Our starting design was a nanobody of 126 residues, modelled against a helix and a neighbouring strand of its target, the iron-only hydrogenase system regulator from Bacteroidota.

Here is the target sequence: MKRRILGISVSNQRKVAEKVQKILTTYGCSIRTRLGLNETDDDTESGGLILLELIGDENEWIRLESELSAIEHTELKRMDFSS

And here is the starting binder: EVQLVESGGGVVQPGGSLRLSCAASGFTDNNRDMYWYRQAAGIERELIASIGDDDSTYYVDSVKGRFTISRDNSENTMYLQMNSLRAEDTGLYYCAKMKILPDPDSGITEILGFVWGQGTLVTVSS

A model of the two together, with the target as the first chain:
Amino acid sequence: MKRRILGISVSNQRKVAEKVQKILTTYGCSIRTRLGLNETDDDTESGGLILLELIGDENEWIRLESELSAIEHTELKRMDFSS
Amino acid sequence: EVQLVESGGGVVQPGGSLRLSCAASGFTDNNRDMYWYRQAAGIERELIASIGDDDSTYYVDSVKGRFTISRDNSENTMYLQMNSLRAEDTGLYYCAKMKILPDPDSGITEILGFVWGQGTLVTVSS
């Protein structure tokens, strides 16, 4: 059974955070674990990292990845584990 | 230069058949996953079929039993055989593939984005 971890690095959260959050909400049924890292409270800080553990339908994973990859100021990486 | 080129669309009567082709070129990764999407007027593109690296196939319920996805042994060309076509199947058909950059040292893959073909139009009308 394939397990997928998806990493989303955001270099300008102020510009794109609403778009990213909307997408994550839309695909919420495909996300078992969501972890936000490197958040700052300084309004001059613009970076963040989101880690997702994906579940369910691999075709939904691809749609999520496609939508996230279209957002400026994001970098996507994934790690697949197989049984 | 990464490229996907669809062909085989056309005008057909309800109940008819068409076979779509998608030729892929310029990909430097080993990802063999490929997808067919469909876009009806005024609607976002929807996934209708996929073929995975292990040749496993997926179909949405609306096309299951009528459409068959396949690819040739060279794995440069994917096909969609569409039978028993209905008016609802009218739309622009796209093939798609995720462009990726694997790192064999870390096991981490960078996702560079979906690559789309130009689309091929299928019109089902009486």

The structures and binding effects were all computed, and would take experiments to confirm. Numbering runs sequentially along each chain, with no antibody scheme.

The binder's CDR3 lay along the strand, where T109 and I111 made backbone hydrogen bonds with the target's R78 and L76. Beside them, I108 rested on the target's K77 and M79. Over on the helix, the binder's Y35 and F114 met I62, while its L47, S50 and Y58 gathered around N59. Each design was made from the best one so far, which I'll call the parent sequence.

The first mutation was I to L at position 100, in CDR3, where the isoleucine only grazed the target's R78. Against the target, this variant was predicted to perform better than the parent sequence, and it was carried forward. The leucine settled against R78. Leucine branches one carbon farther from the backbone, which may have put its bulk within reach of the arginine.

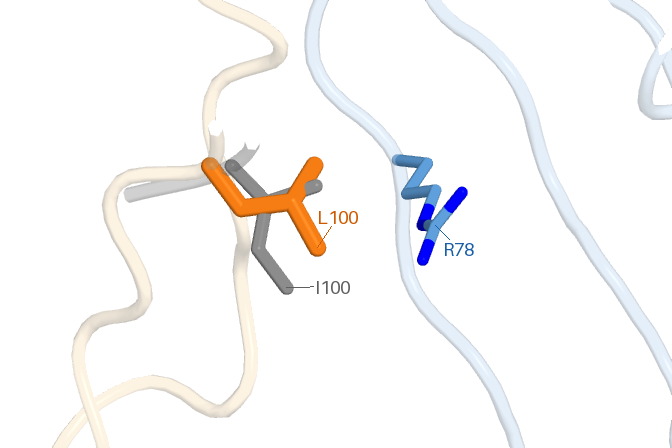
I to L at position 100, with the old side chain in gray, the new one in orange and the target's R78 in blue. Each close-up shows one of several predicted models, with close polar atoms joined by dashes; a bond that most other predictions lack is treated as absent in the text.

Next came L to V at position 100, replacing the leucine that lay against the target's R78. This was expected to weaken binding, so leucine stayed. Valine hardly reached the arginine. Like isoleucine, it branches close to the backbone, and the position seemed to prefer bulk farther out.

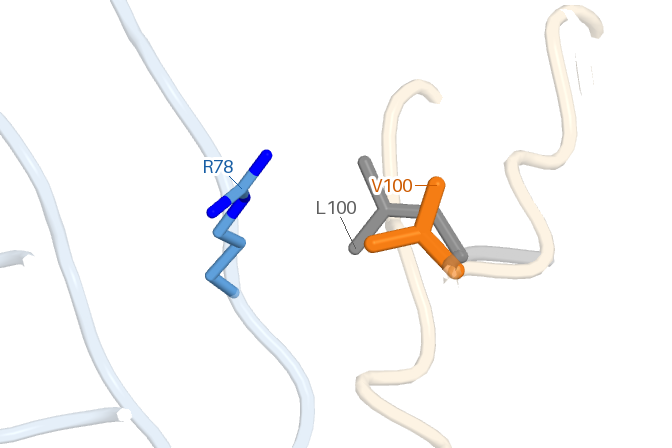
L to V at position 100, beside the target's R78.

Also in CDR3 was M to L at position 98, where the methionine brushed the target's I62, E65 and R78. After this mutation, the binder was predicted to hold on far more loosely than the parent sequence, which kept its methionine. No reliable pose emerged, so there were no contacts to explain the loss. Perhaps a slender, flexible chain fitted where a branched one could not.

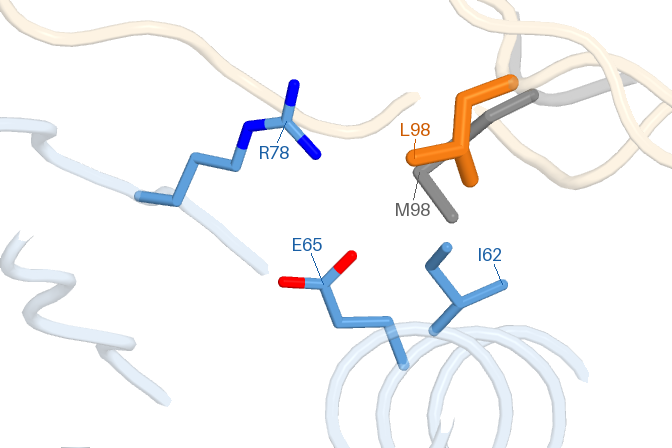
M to L at position 98, with the target's I62, E65 and R78.

Farther along the loop, F to L at position 114 replaced a ring that sat on the target's I62 and S66. In the predictions, this variant outperformed the parent sequence and took its place. Leucine lay against S66 and S69 on the helix. The binder's D33 now met I62, and its Y35 gained a hydrogen bond to the I62 backbone and a contact with S66. Meanwhile, the binder's S50 and Y58 let go of N59, and Y58 lost a hydrogen bond to the target's R63. The smaller side chain may have let the helix settle differently against the nanobody.

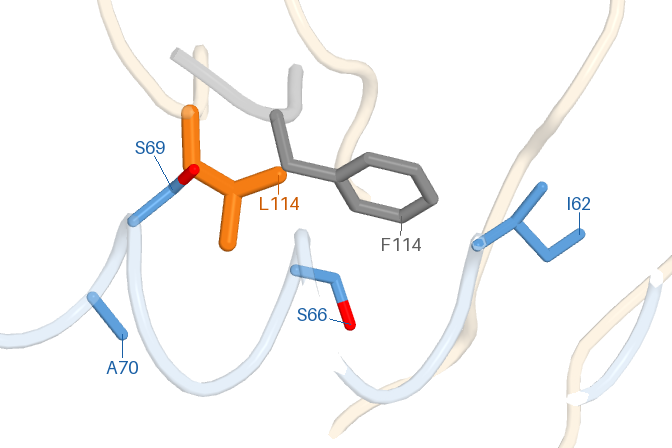
F to L at position 114, with the target's I62, S66, S69 and A70.

With both leucines in place, the next design carried T to A at position 109, whose backbone paired with that of the target's R78. The mutation was expected to weaken binding greatly, and it was dropped. Alanine kept the backbone hydrogen bond, so the contacts did not explain the result. One possibility is that threonine, being beta-branched, favored the extended shape that strand pairing needs.

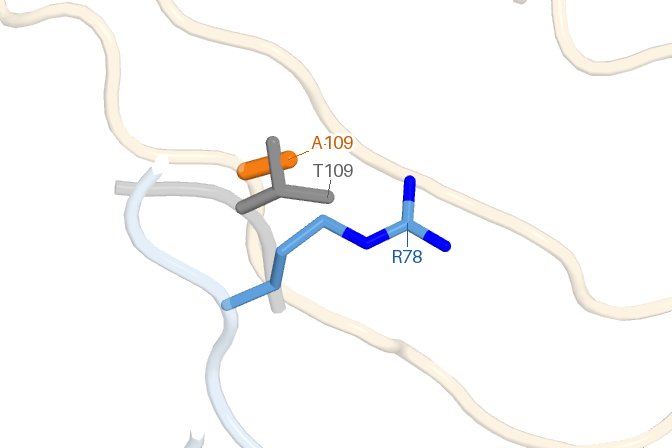
T to A at position 109, opposite the target's R78.

Next door, I to K at position 108 changed the residue resting on the target's K77 and M79. Afterward, the binder's computed hold was far looser than that of the parent sequence, so isoleucine remained. Lysine only skimmed the target's R78 and M79, and the binder's I111 lost its contact with E65. The likely cost was giving up hydrophobic packing while bringing a positive charge near K77 and R78.

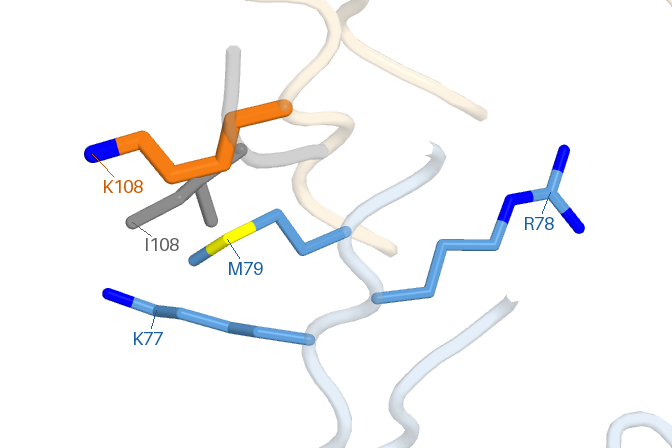
I to K at position 108, with the target's K77, R78 and M79.

In CDR1 came Y to R at position 35. The tyrosine lay against the target's I62 and S66 and hydrogen-bonded to the I62 backbone. This variant was predicted to perform far worse than the parent sequence and was set aside. Arginine kept only the packing against I62. The binder's L100 and I111 gained contact with R78, but its Y37, S50 and S56 lost contacts with S66, R63 and N59 along the helix. A long, charged side chain probably sat poorly beside the hydrophobic I62.

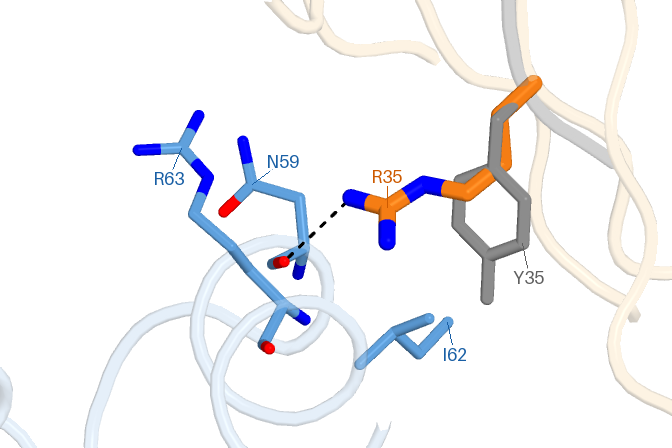
Y to R at position 35, with the old binder laid onto the new pose near the target's N59, I62 and R63.

The same tyrosine, with the same hold on the helix, was replaced in Y to P at position 35. This was expected to leave binding about as it was, and the parent sequence stood. Proline scarcely touched the target's S66, and the binder's S50 came away from R63. However, its D54 gained a hydrogen bond to N59 and its M98 met I62. Those gains may have compensated, and the tyrosine's ring and hydroxyl appeared dispensable.

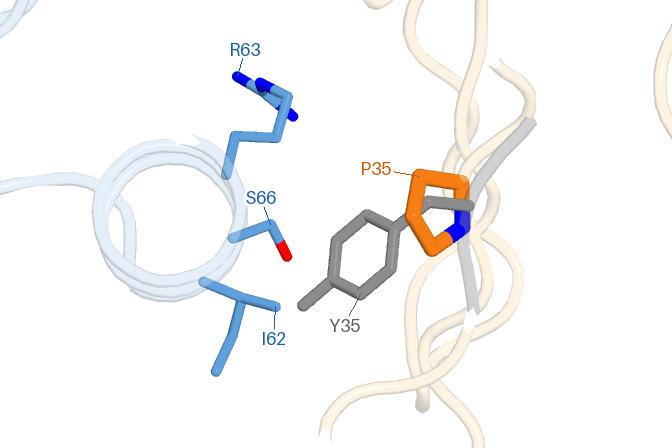
Y to P at position 35, with the target's I62, R63 and S66.

Over in CDR2, D to H at position 54 changed a residue in glancing contact with the target's N59. The modelled binder then held on about as tightly as the parent sequence, which was retained. Histidine found no lasting contact, suggesting that this peripheral position contributed little with either side chain.

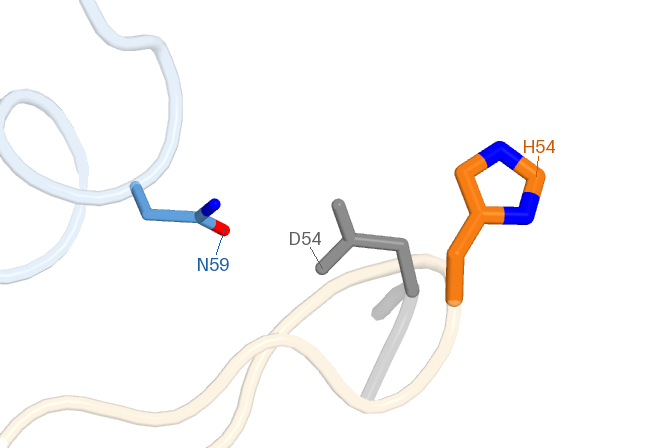
D to H at position 54, near the target's N59.

Back at the strand, T to V at position 109 replaced the threonine paired with the target's R78. The variant's predicted performance was on par with the parent sequence, so threonine stayed. The backbone hydrogen bond persisted. Valine has threonine's branched shape without its hydroxyl, while alanine has neither, so the comparison pointed to shape as the useful feature.

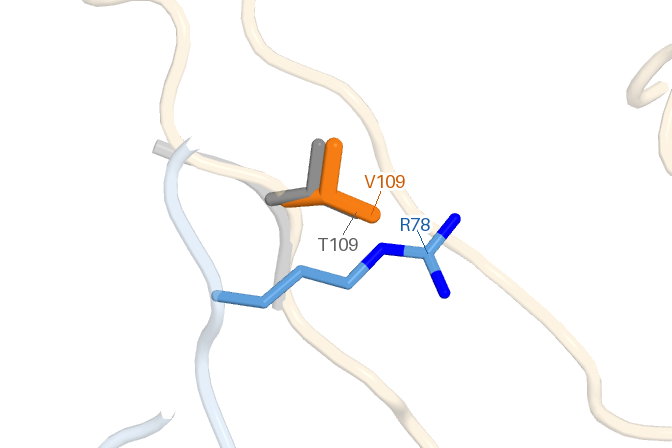
T to V at position 109, opposite the target's R78.

Then came I to A at position 111. This isoleucine leaned on the target's E65 and L76, besides pairing with the L76 backbone. The mutation was expected to weaken binding sharply and was not kept. Alanine preserved both interactions with L76 but no longer reached E65. Elsewhere, the binder's M98 met S69 and its T109 met R78, while its S50 lost R63. The isoleucine had apparently filled space between helix and strand that a methyl group could not.

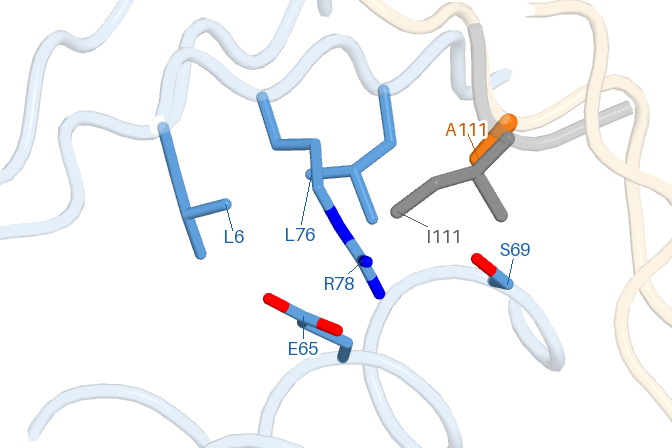
I to A at position 111, among the target's L6, E65, S69, L76 and R78.

In CDR2, S to R at position 50 replaced a serine tucked against the target's R63. After this mutation, the predicted grip was much looser than that of the parent sequence, and serine stayed. The arginine lay on the target's I62 instead. Although the binder's I111 gained contact with R78, its D33 lost I62, and its Y35 lost both the backbone hydrogen bond and the contact with S66. Arginine probably crowded this area, and its charge may have been unwelcome near R63.

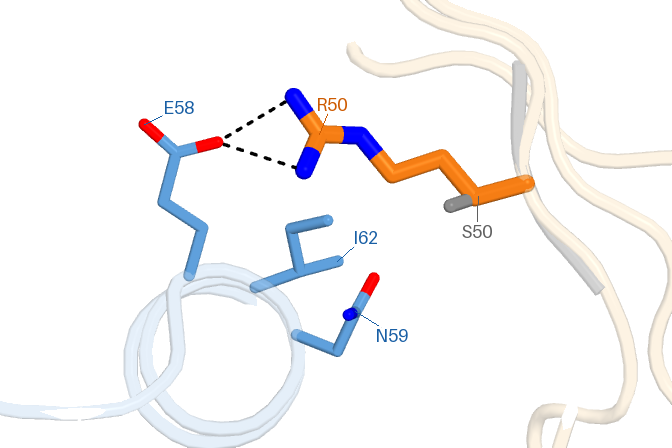
S to R at position 50, with the old binder laid onto the new pose near the target's E58, N59 and I62.

Another CDR2 residue resting on the target's R63 was changed by Y to F at position 58. Against the target, this variant was computed to perform much like the parent sequence, and it was not adopted. Phenylalanine lay against R63 too, which suggested that the ring supplied the contact and the hydroxyl added little.

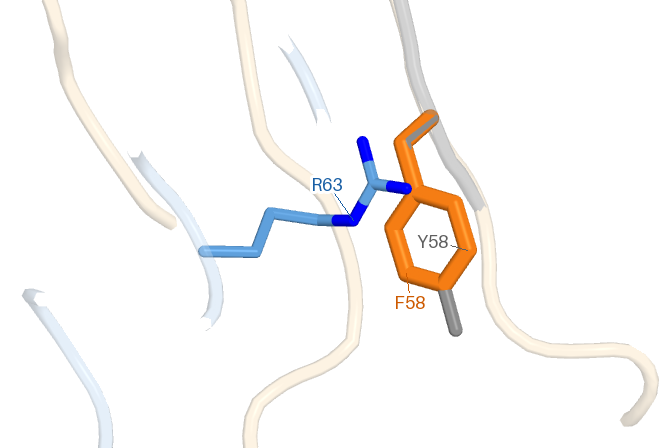
Y to F at position 58, beside the target's R63.

I to W at position 111 returned to the CDR3 residue spanning the target's E65 and L76. It was expected to weaken binding severely, so isoleucine was retained. The binder could not be placed with confidence, leaving no contacts to inspect. Taken with alanine, the result suggested a space of limited size, which alanine underfilled and tryptophan overfilled.

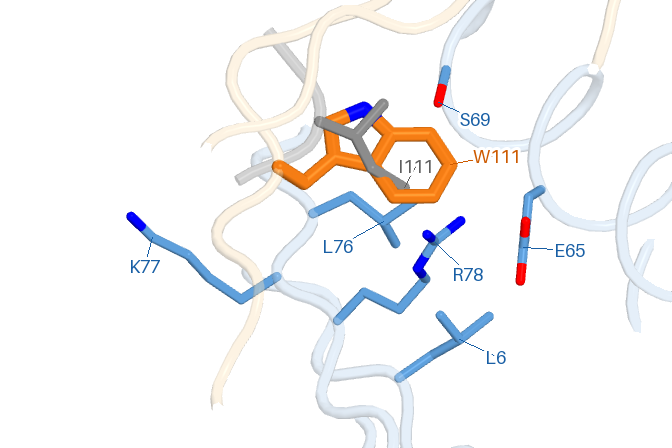
I to W at position 111, among the target's L6, E65, S69, L76, K77 and R78.

M to Y at position 98 replaced a methionine that by now rested against the target's E65. With this mutation, the binder was predicted to hold on far more loosely than the parent sequence, which stayed unchanged. Again there was no trustworthy pose to interpret. Since both leucine and tyrosine fared badly, methionine's unbranched flexibility may have mattered, either at the interface or in shaping CDR3.

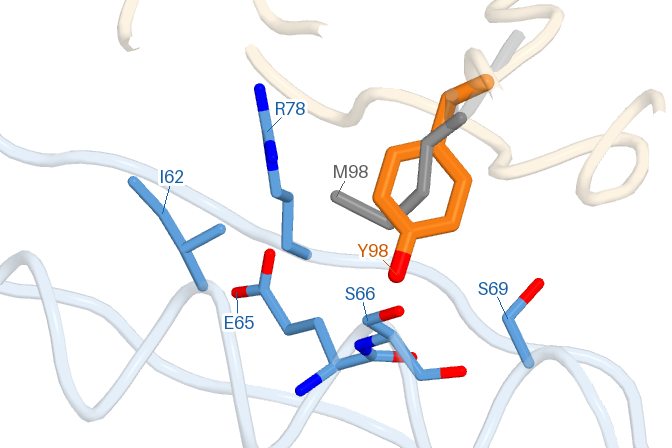
M to Y at position 98, with the target's I62, E65, S66, S69 and R78.

Y to L at position 35 revisited the CDR1 tyrosine that touched the target's I62 and S66 and bonded to the I62 backbone. This variant was predicted to perform better than the parent sequence, and it was kept. Leucine retained only the contact with S66. The binder's S50 and the backbone of its S56 gained hydrogen bonds to N59, and its T109 settled against R78, while its Y37 lost a hydrogen bond to S66. A compact hydrophobic side chain may have seated the helix better than tyrosine did, offering more packing than proline without arginine's charge.

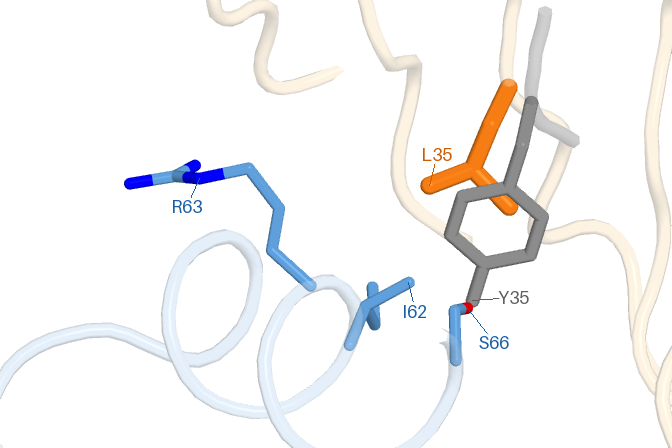
Y to L at position 35, with the target's I62, R63 and S66.

That design was the best overall, combining I to L at position 100, F to L at position 114 and Y to L at position 35. It was predicted to bind far better than the starting design, though confidence in its modelled interface was moderate.

Here is its sequence: EVQLVESGGGVVQPGGSLRLSCAASGFTDNNRDMLWYRQAAGIERELIASIGDDDSTYYVDSVKGRFTISRDNSENTMYLQMNSLRAEDTGLYYCAKMKLLPDPDSGITEILGLVWGQGTLVTVSS

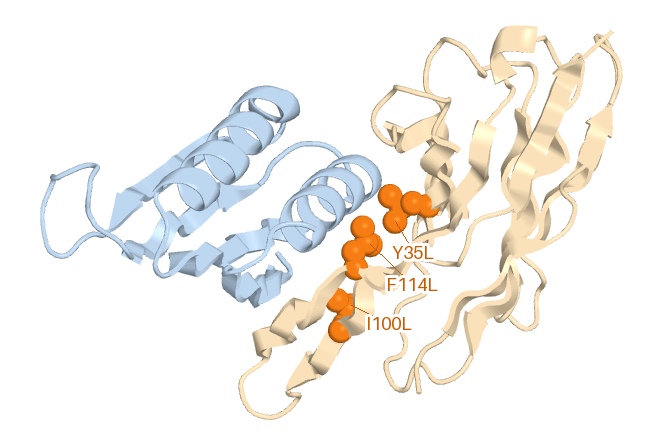
The whole final complex, with the target in pale blue, the binder in pale orange and the side chains that differ from the start as orange spheres.

So what did this target want from a binder? Along its strand, the predictions favored backbone pairing with L76 and R78, supported by a hydrophobic isoleucine at binder position 108, a beta-branched residue at 109, and an isoleucine at 111 to bridge strand and helix. Against the helix, they favored leucine over the original aromatics at binder positions 35 and 114, a flexible methionine at 98, and a small serine at 50 near the target's N59 and R63. Leucine was also preferred at binder position 100, although its contact with R78 did not persist in the final model. Either aromatic ring tried served at binder position 58, and 54 tolerated histidine.

What the predictions disfavored were long, positively charged side chains at binder positions 35, 50 and 108, trimming 109 or 111 to alanine, a bulky ring at 98 or 111, and even the modest swap to leucine at 98.